# Mutating a nanobody against a thyroglobulin type-1 domain-containing protein

A glycine lay at the heart of this binding site, in a loop whose backbone offered hydrogen bonds to a partner. The target was a thyroglobulin type-1 domain-containing protein from Pseudomonadota, and the binder was a nanobody (VHH). All structures and binding effects here were model predictions, and experiments might show otherwise.

Target sequence: MKNLVLGMLLMPCLLWASDPQLSEQFITESIIQESIANYPRKCPCPYNLASNGAKCGRRSAYTRQNGYAPLCYSKDVTPAMIQGWKKRHLTNKPIQ

Starting nanobody: EVQLVESGGGLVQPGGSLRLSCAASGRTSSLYAEAWFRQAPGQEREFVAGIIIPTDRILYADSVRGRFTNSRDNSKNTLYLQMNSLRAEDTAVYYCAAAEAPGGYFVGNPNVYDYWGQGTLVTVSS

Structure prediction before any mutation:
Amino acid sequence: MKNLVLGMLLMPCLLWASDPQLSEQFITESIIQESIANYPRKCPCPYNLASNGAKCGRRSAYTRQNGYAPLCYSKDVTPAMIQGWKKRHLTNKPIQ
Amino acid sequence: EVQLVESGGGLVQPGGSLRLSCAASGRTSSLYAEAWFRQAPGQEREFVAGIIIPTDRILYADSVRGRFTNSRDNSKNTLYLQMNSLRAEDTAVYYCAAAEAPGGYFVGNPNVYDYWGQGTLVTVSS
């Protein structure tokens, strides 16, 4: 009864994730978490939790834009940031 | 290798307006952030407004939000600050600053900026 064709189309996409630790998606998420961890207070991003357990929402540094510009979403991460992350984490690994 | 030149400062009455310009030249294609800072006599340099160039995120100090408009013409590599409803406490030397490396989360920190202009004086006085 369920259409088997939809399941067949999804299988080939999974074969392209050969190394999730080195994917740009993984790198992007790592960069965002570094930005969050480096923020000195509790509310860098809208989805973070305040001291009272509520979501930060529009009170976050991300939304207020008053001199802090933390990275919260994939759209905030530039290709230059990805290249910089790779230099910091991969160039000290021997390739020679 | 990036040069910044401010212009547009002057004397204006309270409630008046000025428009500052910061023309960037040299190797500008790698710039990540630009900002306006200001410094009154005897005070530390204070963040006014900024922009994250690749994403067009615009930031303001709370003291100027709603009165100042920060914008960038990317084709001219020129940053503008439209200052409206000027007050005596806006009197300062205004500096343009630029950074090449992706900054941290605090673009209001003057220490993340690699290049600075000479400054342009804004005086708000009756």

Numbering ran sequentially along each chain, without an antibody scheme. Initially, the nanobody's CDR3 hydrogen-bonded to the backbone of the target's Gly67 (that glycine) and Ala69. CDR2 and the framework also met this loop, while CDR1 reached the target's helical Met81. Each step mutated the running best, beginning with this design.

## Step 1: Tyr105Trp and Phe106Val

Versus the running best, the Tyr105Trp, Phe106Val variant was predicted to be the weaker binder. In CDR3, Tyr105 had rested on the target's Pro70 and bonded backbone to backbone with Ala69, while Phe106 lay against Gly67 and Tyr68. With one ring enlarged and the other removed, no reliable binding pose emerged.

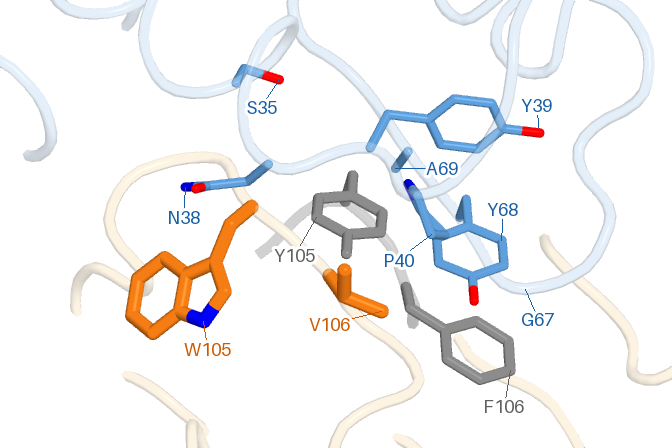
Tyr105Trp and Phe106Val near the target's Asn38, Gly67, Tyr68 and Ala69, with old side chains gray, new ones orange and target residues blue. Dashes in these pictures mark polar contacts in a single prediction; only those that persist from model to model count as bonds in the text.

## Step 2: Ile58Thr and Phe106Met

Grafting on Ile58Thr and Phe106Met loosened the modelled grip. Ile58, in CDR2, had only grazed the target's Gln65. Flexible methionine may have replaced the flat ring poorly against the target's Tyr68, but the pose was uncertain and either mutation could have been responsible.

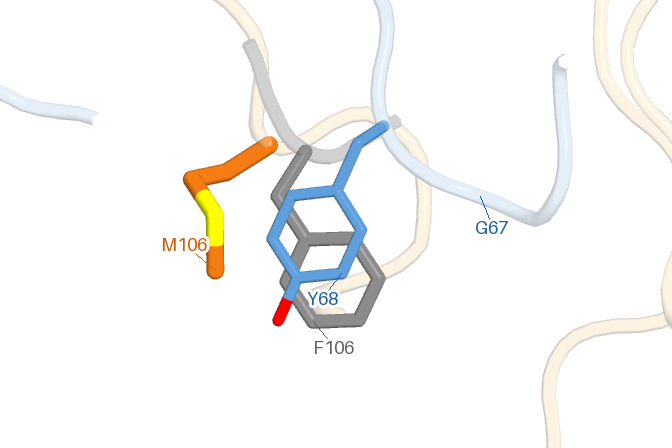
Phe106Met beside the target's Gly67 and Tyr68.

## Step 3: Tyr32Gly and Ile58Phe

With Tyr32Gly and Ile58Phe, binding was expected to be compromised. Glycine removed the CDR1 ring that had leaned on the target's Met81, while phenylalanine added bulk near its Gln65. The complex could not be modelled confidently.

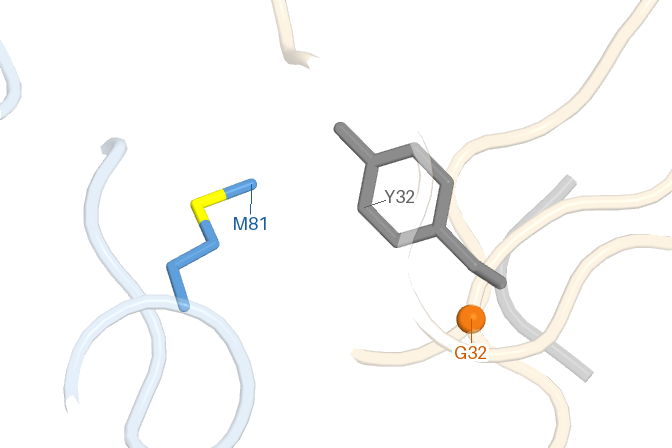
Tyr32Gly beside the target's Met81.

## Step 4: Gly108Arg

Gly108Arg merited a look because it impaired predicted binding. This CDR3 glycine had shared a backbone hydrogen bond with the target's Gly67. Arginine gave no dependable pose, perhaps because its long, charged side chain was hard to accommodate where the backbones met.

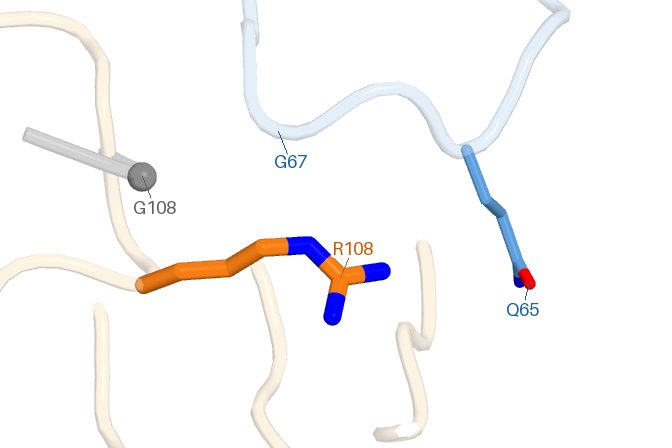
Gly108Arg near the target's Gln65 and Gly67.

## Step 5: Tyr105Phe

Against the running best, Tyr105Phe was probably the weaker binder. Only a hydroxyl was removed, yet the pose became uncertain. Tyrosine's hydrogen bond to the target's Ala69 had used its backbone, so the contacts did not explain this.

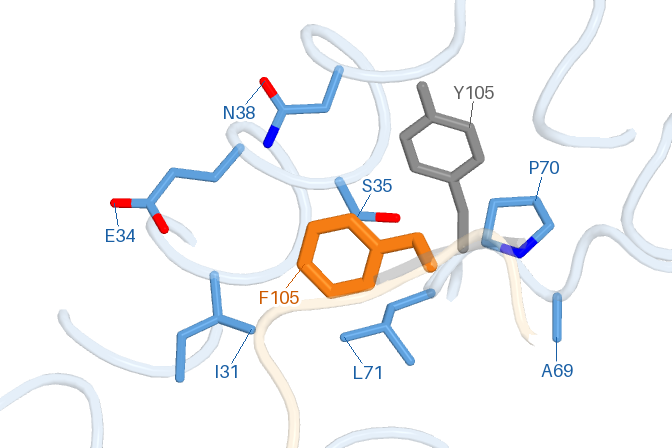
Tyr105Phe near the target's Ser35, Asn38, Ala69 and Pro70.

## Step 6: Tyr32Ile

Introducing Tyr32Ile loosened the predicted hold and left the placement unresolved. Aromatic rings often pair well with methionine, and the shorter, branched isoleucine may have covered the target's Met81 less well.

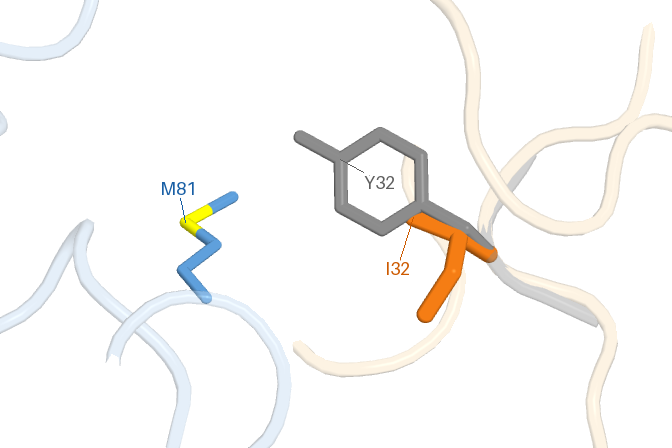
Tyr32Ile, overlaid on the earlier design's pose, beside the target's Met81.

## Step 7: Tyr105Ile and Gly108Asn

With Tyr105Ile and Gly108Asn, predicted binding was greatly improved. Ile105 kept the backbone bond to the target's Ala69 but gave up packing on Pro70. Asn108 kept the bond to the target's Gly67 and now also pressed against it. The binder's Phe106 gained contact with the target's Tyr39, while framework Phe47 left Gly67.

The new side chains may have let CDR3 settle more comfortably, though neither was tested alone. Both were carried forward in the new running best.

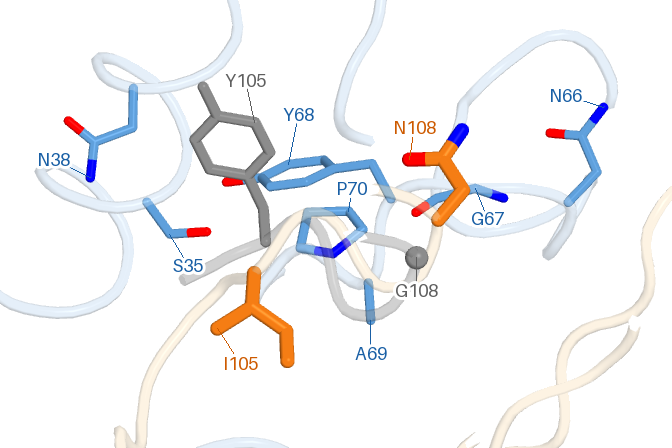
Tyr105Ile and Gly108Asn near the target's Asn38, Gly67, Ala69 and Pro70.

## Step 8: Ile58Thr and Phe106Arg

The pair Ile58Thr and Phe106Arg was of interest because it sharply impaired modelled binding. Phe106 had been nestled among the target's Tyr39, Pro40 and Tyr68, a ring-rich patch that seemed ill suited to a charge. No convincing pose remained, and the pairing obscured each mutation's share.

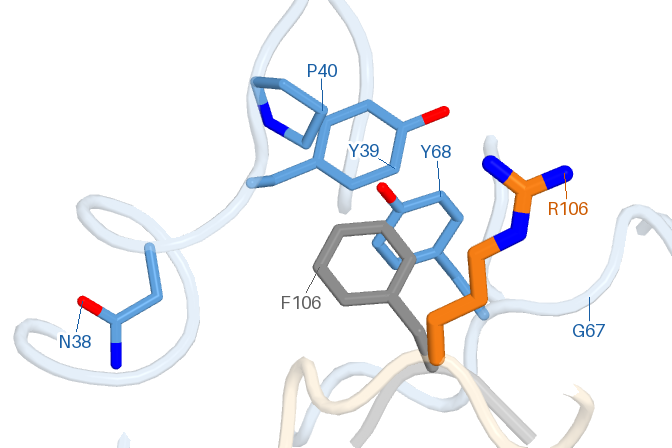
Phe106Arg near the target's Tyr39, Pro40 and Tyr68.

## Step 9: Ile58Thr

Versus the running best, Ile58Thr alone was predicted to bind far more weakly. Both side chains merely brushed the target's Gln65, so the contacts offered no explanation. Isoleucine may have supported CDR2 itself.

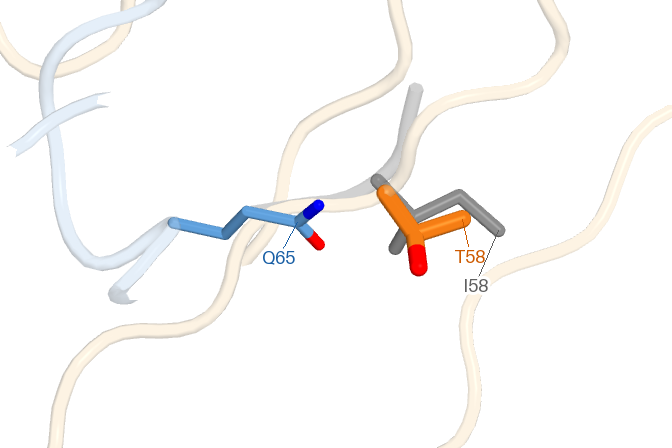
Ile58Thr beside the target's Gln65.

## Step 10: Leu59Gly and Phe106Leu

Grafting on Leu59Gly and Phe106Leu greatly loosened the computed grip. Leu59, in CDR2, had covered the target's Gln65, Gly67 and Ala69. Glycine removed that cover, while leucine at 106 offered no aromatic face to the target's tyrosines. Either loss could have left the pose in doubt.

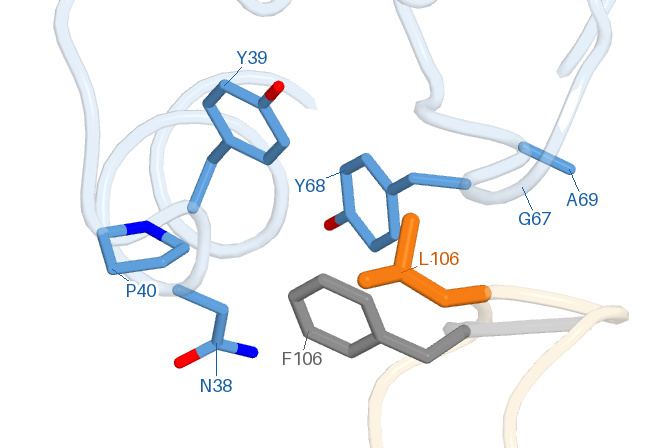
Phe106Leu, overlaid on the earlier design's pose, near the target's Tyr39, Pro40 and Tyr68.

## Step 11: Gly103Asn

With Gly103Asn, binding was expected to be badly compromised. This CDR3 glycine had skimmed the target's Leu71 and Met81. Asparagine found no lasting contact, although the binder's Phe47 returned to the target's Gly67. The loop may have needed glycine's backbone freedom.

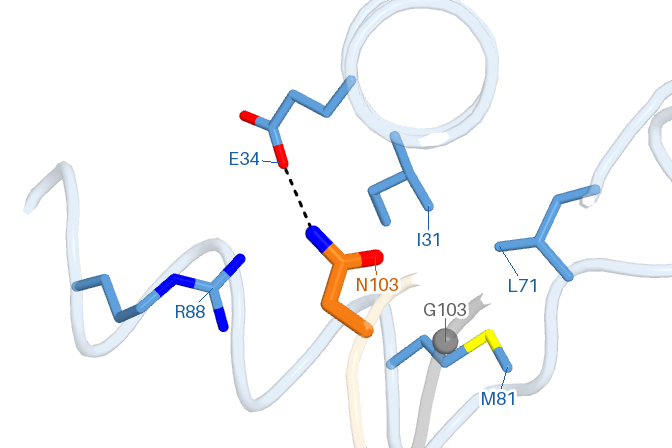
Gly103Asn near the target's Leu71 and Met81.

## Step 12: Ile105Trp and Phe106Ile

Ile105Trp with Phe106Ile deserved a look because it severely impaired predicted binding. Bulk was added beside the backbone bond to the target's Ala69, and the ring facing its Tyr39, Pro40 and Tyr68 was removed. As in step 1, this combination gave no trustworthy pose.

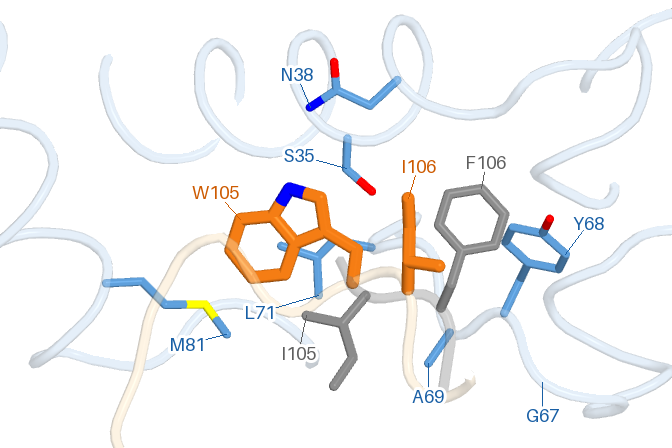
Ile105Trp and Phe106Ile near the target's Asn38, Tyr68 and Ala69.

## Step 13: Val107Ile

Compared with the running best, Val107Ile was probably a much weaker binder. Val107, in CDR3, had bonded through its backbone to the target's Gly67. One extra carbon left the pose unsettled, suggesting little spare room.

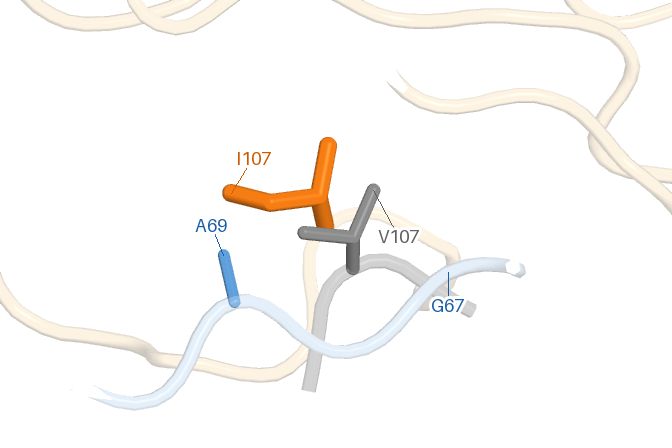
Val107Ile beside the target's Gly67 and Ala69.

## Step 14: Ser29Phe

Adding Ser29Phe greatly loosened the predicted hold, and no clear pose was found. This CDR1 serine had made no persistent contact with the target, so the interface did not account for the loss.

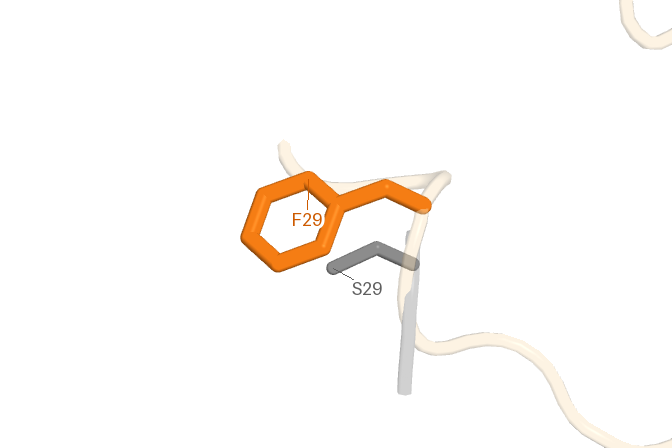
Ser29Phe, with no target residue close enough to be drawn.

## Step 15: Phe106Arg

With Phe106Arg alone, modelled binding was severely compromised and the pose unreliable. This isolated the other half of step 8, supporting the inference that the target's Tyr39, Pro40 and Tyr68 preferred a nonpolar ring to a flexible cation.

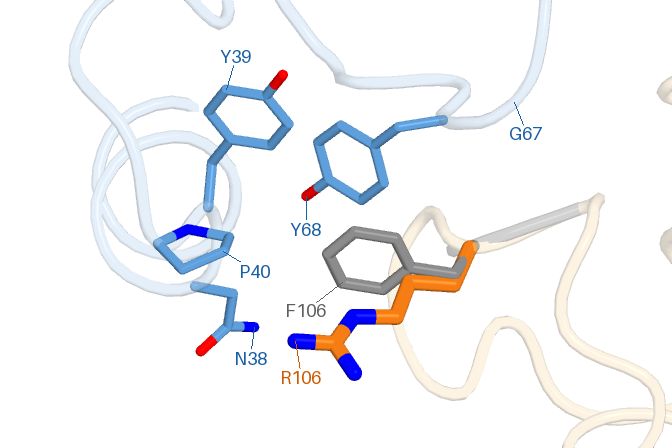
Phe106Arg, overlaid on the earlier design's pose, near the target's Tyr39, Pro40 and Tyr68.

## Step 16: Gly103Met

Gly103Met was worth examining because it strongly impaired predicted binding. Methionine made no stable contact, even with the target's hydrophobic Leu71 and Met81. The binder's Ile105 gained packing on the target's Tyr39 and Ala69, Phe106 lost Tyr39, and Phe47 regained Gly67. Polar and nonpolar replacements had both fared poorly, again suggesting a need for glycine.

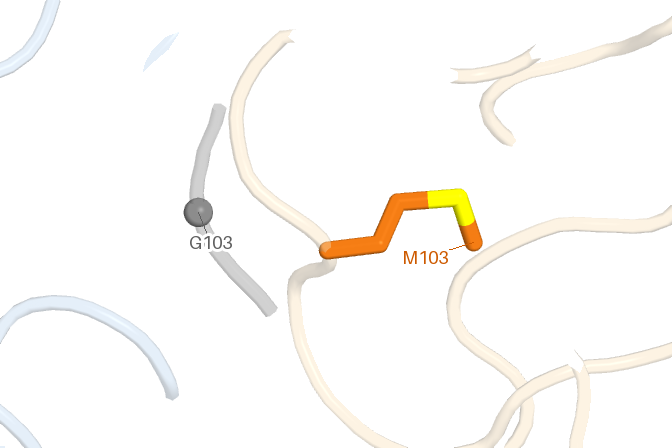
Gly103Met, with the old binder overlaid on the new pose and no target residue close enough to be drawn.

## Step 17: Gly104Ser

Versus the running best, Gly104Ser was predicted to be the stronger binder. This CDR3 glycine had lightly touched the target's Ser35 and Tyr68 through Leu71, whereas serine held no consistent contact. The binder's Ile105 now packed against the target's Asn38 and Tyr39, Phe106 left Tyr39 and Pro40, and Phe47 regained Gly67.

Serine may have acted indirectly by restricting the loop's shape. Partly similar shifts had accompanied Gly103Met, however, so the contacts alone did not explain the gain. This variant became the running best.

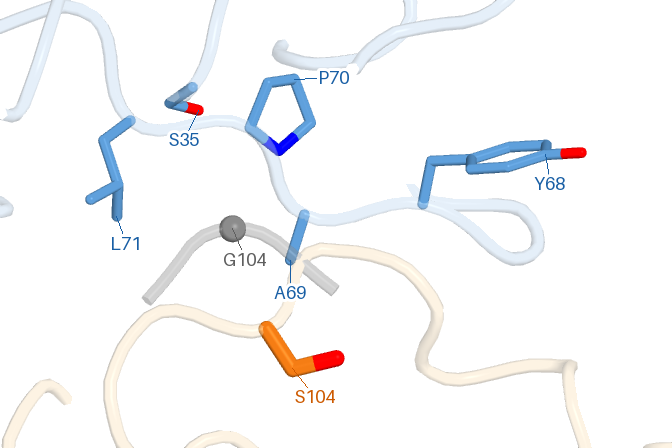
Gly104Ser near the target's Ser35, Tyr68, Ala69, Pro70 and Leu71.

## Step 18: Phe106Arg

Grafting Phe106Arg onto the new running best loosened its predicted grip. Arginine lay against the target's Tyr68, as phenylalanine had, but the binder's Ile105 lost the target's Asn38. The penalty was milder than in step 15, perhaps because position 106 now engaged less of the ring-rich patch.

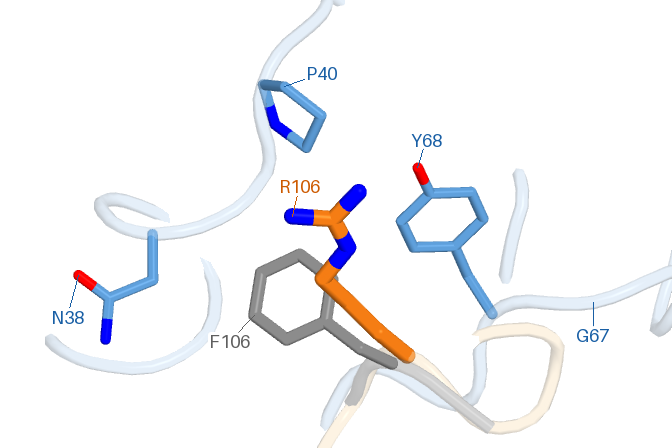
Phe106Arg near the target's Asn38, Pro40 and Tyr68.

## The final design

The overall best came from step 17 and carried Gly104Ser, Tyr105Ile and Gly108Asn. It had a confidently modelled interface and far better predicted binding than the starting nanobody.

Final sequence: EVQLVESGGGLVQPGGSLRLSCAASGRTSSLYAEAWFRQAPGQEREFVAGIIIPTDRILYADSVRGRFTNSRDNSKNTLYLQMNSLRAEDTAVYYCAAAEAPGSIFVNNPNVYDYWGQGTLVTVSS

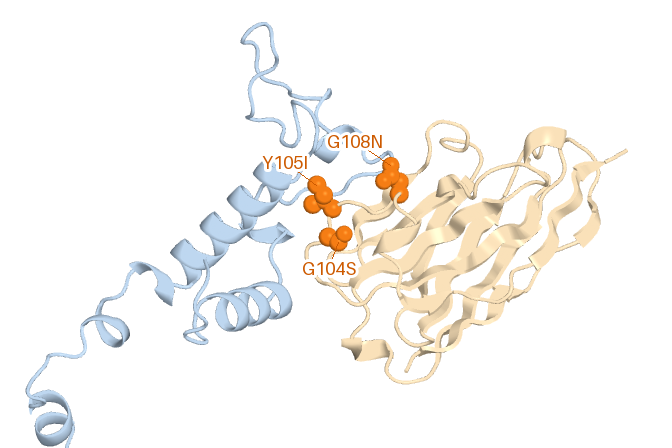
The whole final complex, with the target pale blue, the binder pale orange and side chains that differ from the start as orange spheres.

## What the target wanted from a binder

The predictions favored a binder that paired with the target loop's backbone. In CDR3, Ile105 bonded to the target's Ala69, and Val107 and Asn108 to its Gly67. The binder's Arg57, Tyr60 and Arg65 added bonds to the target's backbone, while its Asp62 bonded to the target's Asn66.

Around these bonds, the models preferred a branched aliphatic Ile105 against the target's Asn38, Tyr39, Ala69 and Pro70, together with a compact, polar Asn108. They favored aromatic Phe106 on the target's Tyr68, Tyr32 on its Met81, and nothing larger than valine at binder position 107. The binder's hydrophobic Phe47, Ile52 and Leu59 covered the loop, though none was varied alone. Gly103, Ser104, Ile58 and Ser29 were also preferred, despite little or no direct contact.

The predictions argued against arginine at binder positions 106 or 108, phenylalanine at 105 or 29, threonine at 58, and replacing Gly103. Tryptophan at 105 also fared poorly, but was only ever tried alongside the loss of Phe106.